# Minibinder variants against a bacterial CoA-binding domain protein

The target is a bacterial CoA-binding domain protein.

Target sequence: MKNEKVVILGASDKSDRYSYKAMKMLEENGHEVILVHPTLESVEGKKVLHSLSDVKDSVDTLTMYVNPKISSTMKNEIVALRPKRVILNPGTENSELESVLKKAGISCEHACTLVLLTTDQF

Starting binder sequence: SDEDERFIERLIRRLEDEFRGRAPEGYLRKFVDHLREDMRPRRGKRREQERLFRMVRDIMRDMYPQ

Structure prediction before any mutation:
């Protein structure tokens, strides 16, 4: 099993949200999960960081759960994070961000984190 | 076996049919490809394949409600 360090941008404490479901499934699959949201303090006792700049560890995967208007304001922070790959989940497509990531040499793919985990292809 | 492959493809077709016009085509194609790839090592294990199909379908139903 390949254990990754995964950042969830757009974390949620609401169990019906995809980022919450992704958090649970990632942990169930043995990955380390780092949660990022501008105002949320914690989810089930797990600390939530308020900025990508607060992430101090190397990151294998950044999985996006914010809309493209928000992610367009964060291009520099995402490049500075230097994740090995970025996953753009359904509804988070952002061609401007994709272009910036490609130029920076950061892998970017359109996928659903839940489906990747369910099909053992994460 | 041809029967085992046809079973996989029937599950795939069911997913495609349900979500055509509901999910963006690019994502639907990816979901179908991921599901097919996970099912192939499990050829002949129909209960496992049906369970996997239902898990992916339920995620997609939640994501792309009618």

All structures and outcomes here are computed rather than measured, with the effect of each swap inferred from how a structure prediction model scores the interface.

## Helices 2 and 3, facing target Pro90 and Tyr18

Variant 1 swaps binder Tyr27 to Phe and Phe31 to Asp in helix 2, and Met63 to Gln in helix 3. It is predicted to bind far more tightly than the start and becomes the running best. Phe27 stays against target Pro90, Glu93, His110 and Ala111, but without a hydroxyl it loses the hydrogen bonds to Glu93 and the backbone of Leu88 and Asn89. Asp31 keeps target Val115 and leaves Cys112, while Gln63 keeps target Tyr18 and Cys112 and leaves Pro90. Elsewhere, binder Lys30 gains a salt bridge to target Glu109, and binder Tyr64 reaches Pro90. These additions may outweigh the losses, though no single swap can take the credit.

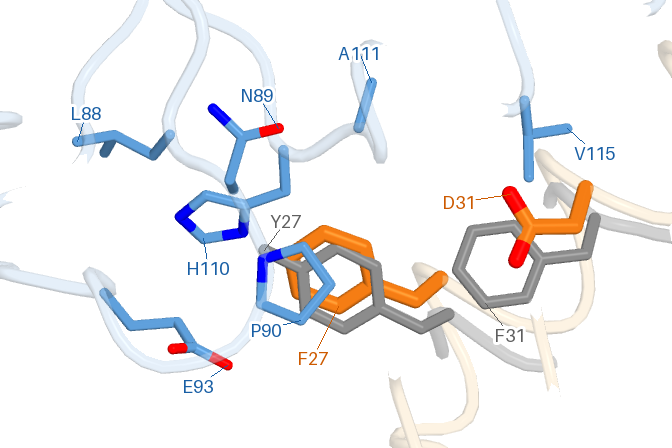
Tyr27 to Phe and Phe31 to Asp near target Pro90, His110 and Val115, with old side chains in gray, new ones in orange and target residues in blue. The close-ups each come from a single predicted structure, whose polar contacts are dashed; the text counts only contacts that most of the models share.

Variant 2 changes binder Asp62 to Ile in helix 3, for a large predicted loss. The backbone hydrogen bond to target Tyr18 survives, and Ile62 rests against that residue, but the salt bridge to target Lys21 is gone. A polar, charged side chain appears to be worth more here than extra hydrophobic contact.

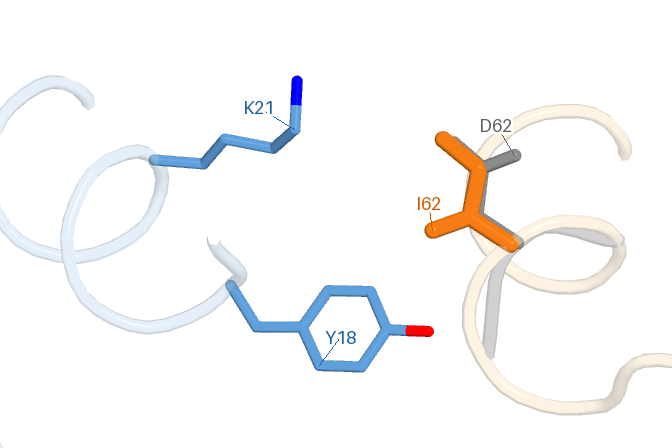
Asp62 to Ile beside target Tyr18 and Lys21.

Variant 3 combines binder Phe27 to Leu, Asp31 to Val and Asp62 to Gln, and is expected to hurt binding greatly. The model cannot place this binder reliably, so its new contacts are unknown. The swaps remove both the ring beside target Pro90 and the charge paired with target Lys21, and either could contribute.

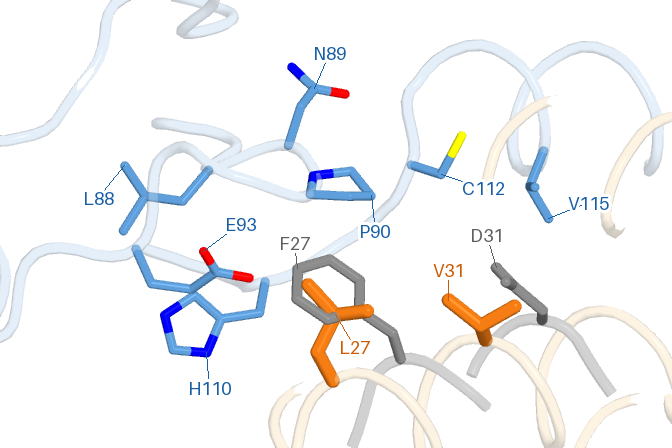
Phe27 to Leu and Asp31 to Val, with target Pro90, His110, Cys112 and Val115.

## Helix 3, from target Thr118 to Tyr18

Variant 4, binder Leu52 to Phe, is predicted to bind more weakly. Leu52 sits against target Thr118, whereas Phe52 only grazes it. The rigid ring probably fits this spot less well than the branched aliphatic chain, so its added size brings no added contact.

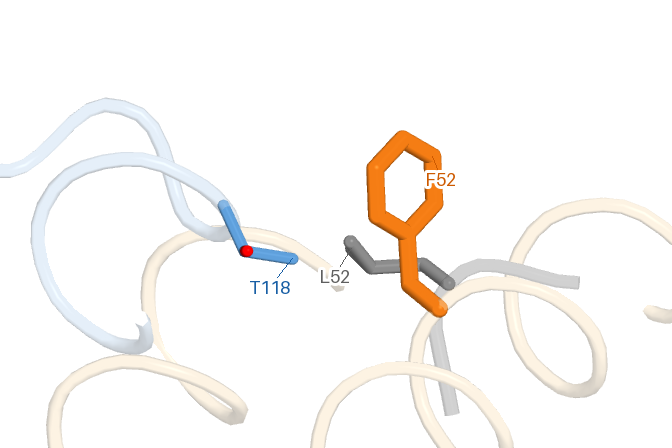
Leu52 to Phe next to target Thr118.

Variant 5 swaps binder Met55 to Asn, Asp62 to Phe and Gln63 to Trp, and is far inferior by the score. In the running best, Met55 meets target Thr118, Asp62 pairs with Lys21, and Gln63 touches Tyr18 and Cys112. The variant has no dependable binding geometry, so lost charge and crowding by neighboring rings are only possible explanations.

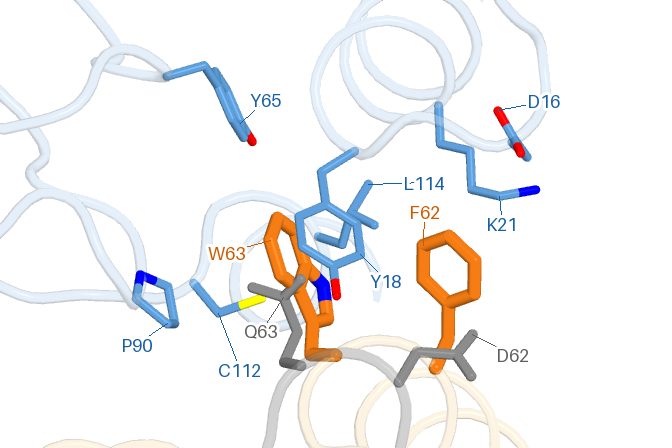
Gln63 to Trp and Asp62 to Phe among target Tyr18, Lys21, Pro90 and Cys112.

## Helix 2, from target Pro90 to Thr119

Variant 6 makes the binder swap Phe27 to Leu alone, which is predicted to impair binding. Leu27 holds on to target Pro90 and His110 but gives up Asn89, Glu93 and Ala111. Binder Lys30 and Gln63 gain hydrogen bonds involving backbone atoms, which apparently do not compensate. This broad patch seems to suit the flat face of an aromatic ring.

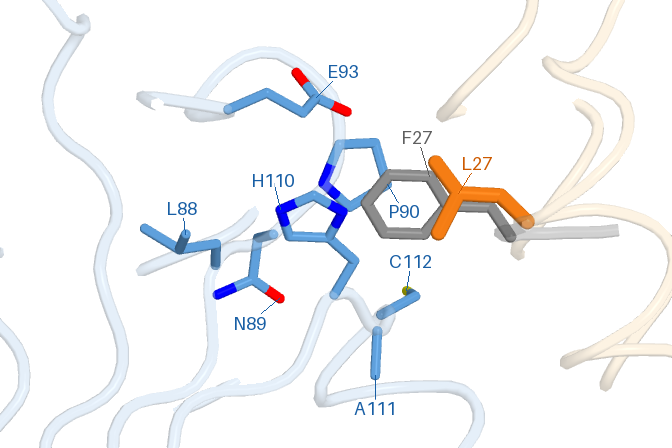
Phe27 to Leu, shown with target Asn89, Pro90, Glu93, His110 and Ala111.

Variant 7 changes binder His34 to Ser, for a large predicted gain, and becomes the running best. His34 lies against target Leu116, Thr119 and Gln121, while Ser34 keeps only Thr119 and Gln121. The contacts alone do not explain the gain. One possibility is that a small polar side chain lets the helix settle more comfortably beside these polar neighbors.

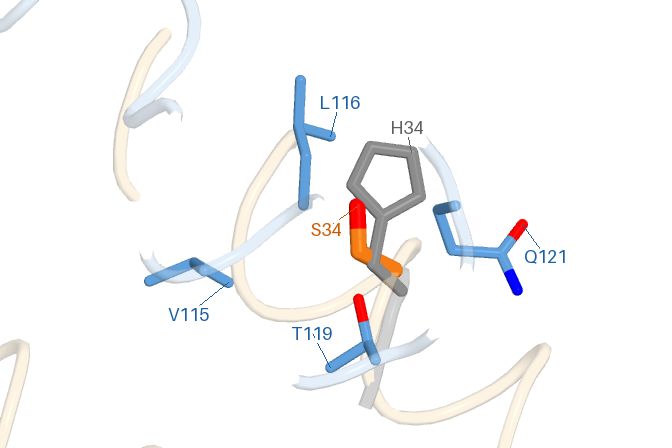
His34 to Ser near target Val115, Leu116, Thr119 and Gln121.

Variant 8, binder Asp38 to Leu, is predicted to bind far more weakly. Asp38 rests on target Thr119, which Leu38 hardly reaches, and binder Leu35 loses its own contact with that threonine. The hydrophobic replacement may therefore disturb how this whole stretch of helix sits.

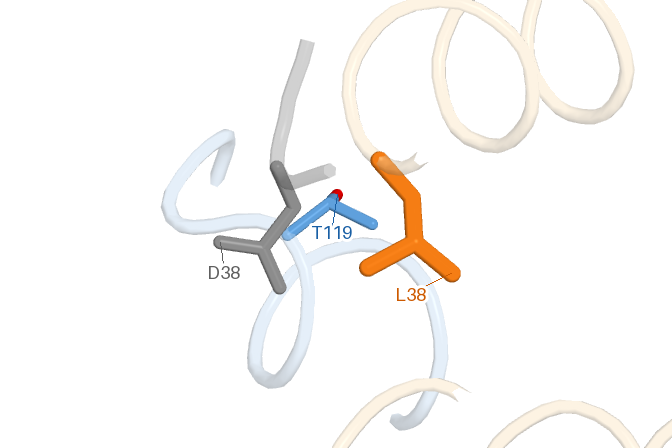
Asp38 to Leu beside target Thr119, with the old binder superimposed on the new pose.

## The surface around target His110 and its flanks

Variant 9 brings together binder Phe27 to Arg, Leu35 to Ser and Asp62 to Tyr, and is predicted to impair binding severely. Its placement on the target is uncertain. It gives up the ring against target Pro90 and His110, the leucine against Thr119 and the acid opposite Lys21, so the cause cannot be narrowed to one swap.

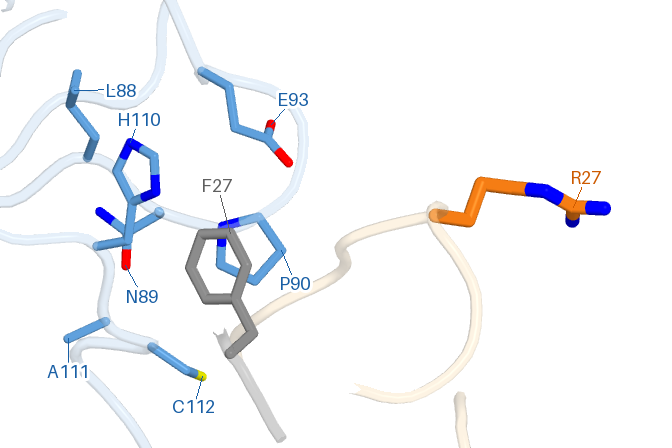
Phe27 to Arg near target Pro90, Glu93 and His110, with the variant overlaid on the earlier design's pose.

Variant 10 swaps binder Gly26 to Ile, Phe27 to Tyr and Gln63 to Met. The combination is expected to help and is carried forward as the running best. Ile26 reaches target His110, where glycine makes no lasting contact. Tyr27 covers the same patch as Phe27 and adds hydrogen bonds to the backbone of target Leu88 and Asn89. Met63 keeps target Tyr18 and Cys112 and adds Pro90, a largely nonpolar setting that suits methionine. Positions 27 and 63 thus return to their starting residues, although the contributions of the three swaps cannot be separated.

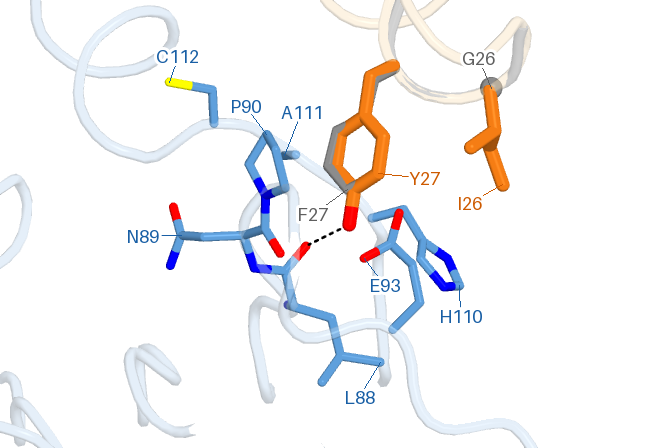
Phe27 to Tyr and Gly26 to Ile, with target Leu88, Asn89, Pro90 and His110.

Variant 11, with binder Lys30 to Trp, Asp31 to Leu and Asp62 to Lys, is far inferior by the score. No trustworthy arrangement of the complex emerges. Tryptophan cannot replace the salt bridge from Lys30 to target Glu109, and leucine removes the charge beside target Val115. Asp62, which now hydrogen-bonds to target Tyr18, becomes a positive residue that nearby target Lys21 might repel.

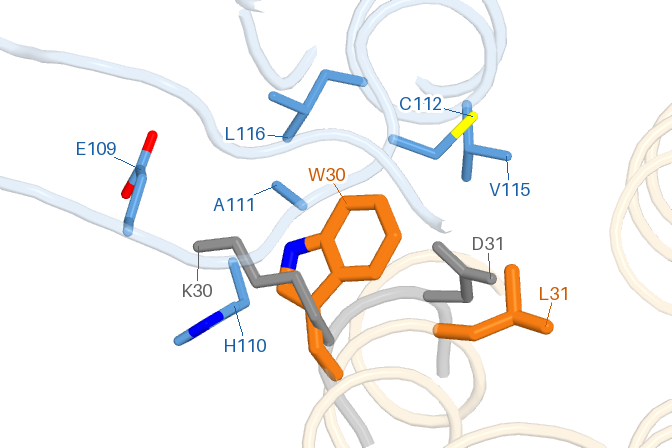
Lys30 to Trp and Asp31 to Leu near target Glu109, Ala111 and Val115.

Variant 12 changes binder Ile26 to Pro, Lys30 to Ser and Met55 to Gln, giving a large predicted loss. Pro26 still meets target His110, though proline can strain a helix. Ser30 loses the salt bridge to target Glu109 and only brushes His110 and Ala111, and Gln55 retains little of methionine's contact with target Thr118. A new hydrogen bond from binder Tyr27 to target Glu93 seems too little to offset these changes.

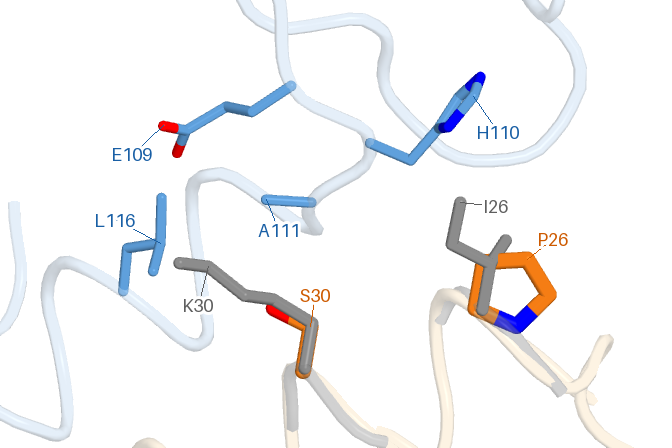
Lys30 to Ser and Ile26 to Pro beside target Glu109, His110 and Ala111.

Variant 13, binder Tyr27 to Asn, is predicted to bind much more weakly. The short amide loses the hydrogen bonds to the backbone of target Leu88 and Asn89, and merely skims the patch that tyrosine covers. Together with Phe27 to Leu, this suggests that the position needs the reach and surface of a ring, which polarity alone cannot supply.

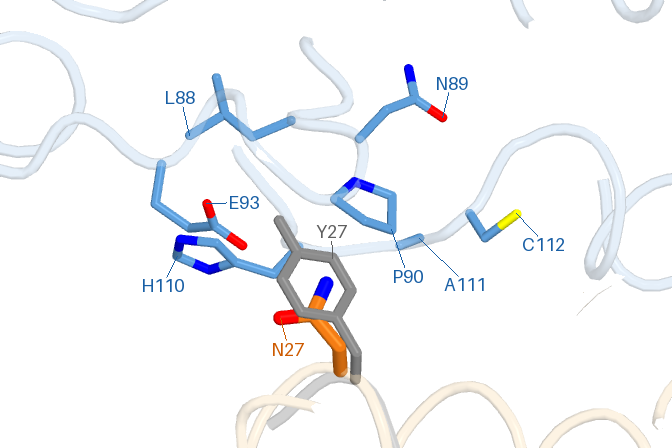
Tyr27 to Asn among target Leu88, Asn89, Pro90, Glu93 and His110.

## Along target Cys112 to Gln121 and the adjoining surface

Variant 14 swaps binder Asp31 to Val, Ser34 to Gln and Leu35 to His, and is expected to hurt binding greatly. The old helix 2 residues line target Val115, Thr119 and Gln121, but the new ones cannot be located with confidence. Added bulk at position 34 would be an explanation consistent with His34 to Ser, though the other swaps may matter as much.

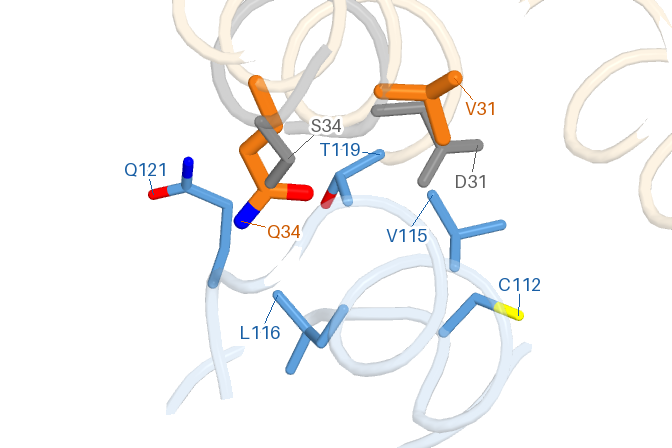
Ser34 to Gln and Asp31 to Val, with target Val115, Thr119 and Gln121.

Variant 15 combines binder Leu35 to Phe, Ile59 to Leu and Tyr64 to Phe, for a large predicted loss. Phe35 scarcely meets target Thr119, against which Leu35 sits, and binder Leu52 loses that threonine too. In helix 3, Leu59 keeps isoleucine's contacts with target Leu114, Val115 and Thr118. In the following loop, Phe64 keeps target Pro90 and adds Cys112. Looser packing around Thr119 is a plausible cause, echoing Asp38 to Leu, but no swap is isolated.

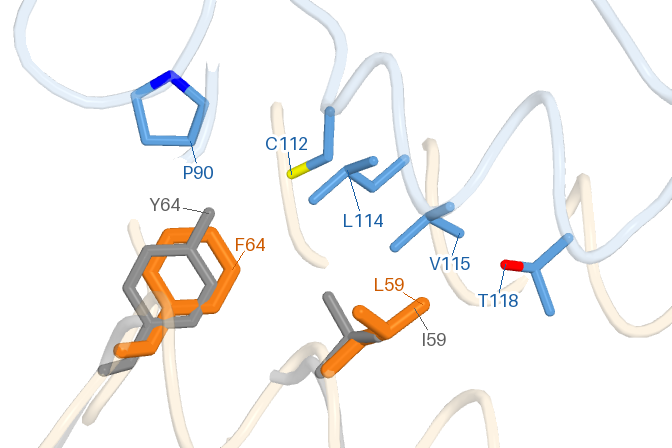
Ile59 to Leu and Tyr64 to Phe near target Pro90, Cys112, Leu114, Val115 and Thr118.

Variant 16, carrying binder Ser34 to His, Ile59 to Tyr and Met63 to Val, is predicted to impair binding sharply. The model finds no reliable way to dock it. His34 reverses a favorable swap, tyrosine may be too large for the space by target Leu114 and Val115, and valine may be too short to span target Tyr18, Pro90 and Cys112 as methionine does.

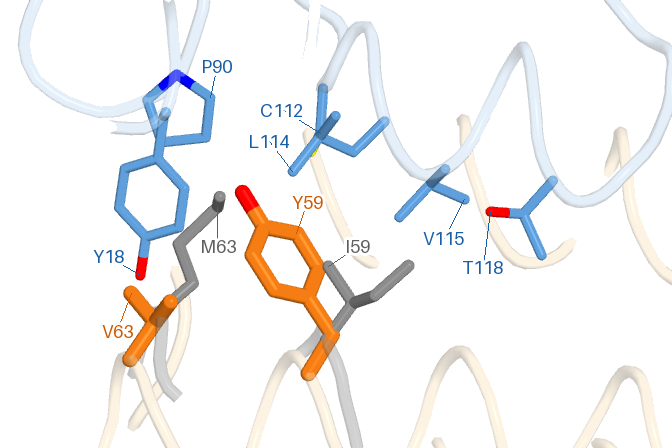
Ile59 to Tyr and Met63 to Val near target Tyr18, Cys112 and Leu114, with the variant superimposed on the earlier design's pose.

Variant 17 changes binder Tyr27 to Glu, Lys30 to Ile and Glu37 to Thr, and is far inferior by the score. Its contacts are too uncertain to interpret. In the running best, Glu37 only grazes target Gln121, whereas Tyr27 covers the patch around target Pro90 and Lys30 pairs with target Glu109. Losing the ring and the salt bridge is a likely but unproven explanation.

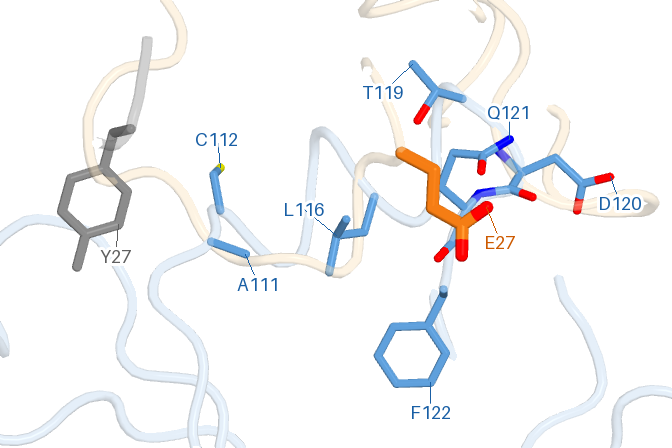
Tyr27 to Glu, with the variant overlaid on the earlier design's pose and target Ala111, Cys112, Leu116, Thr119 and Gln121 drawn.

## The whole interface

The best design overall is variant 10, which is predicted to bind far more tightly than the start and has a confidently modelled interface. Its net swaps are Gly26 to Ile, Phe31 to Asp and His34 to Ser.

Final binder sequence: SDEDERFIERLIRRLEDEFRGRAPEIYLRKDVDSLREDMRPRRGKRREQERLFRMVRDIMRDMYPQ

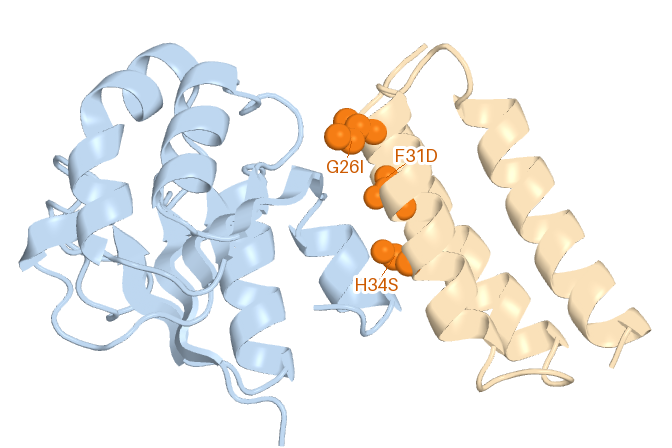
The final complex, with the target in pale blue, the binder in pale orange and side chains that differ from the start as orange spheres.

On binder helix 2, the predictions favor an aromatic ring at position 27 over target Pro90 and His110, with tyrosine also bonding to the target backbone. They prefer small, polar Ser to His at position 34, and Asp to Leu at position 38, both beside target Thr119. Support is less direct for residues changed only in combination: Ile26 on target His110, Lys30 paired with Glu109, Asp31 by Val115, and Leu35 on Thr119.

On binder helix 3, the predictions favor nonaromatic hydrophobic side chains, with Leu52, Met55 and Ile59 around target Thr118 and Met63 among Tyr18, Pro90 and Cys112. Of these, only position 52 is tested alone. They also favor Asp at position 62, near target Tyr18 and Lys21. The final model shows it hydrogen-bonded to Tyr18 without the salt bridge, so its value may extend beyond that charge pair.

The predictions disfavor replacing the ring at binder position 27 with a smaller side chain, putting hydrophobic residues at 38 or 62, and placing phenylalanine at 52. Combinations that remove Lys30 or Leu35 also fare poorly. Across this surface, matching the local size and polarity appears to matter more than adding hydrophobic bulk.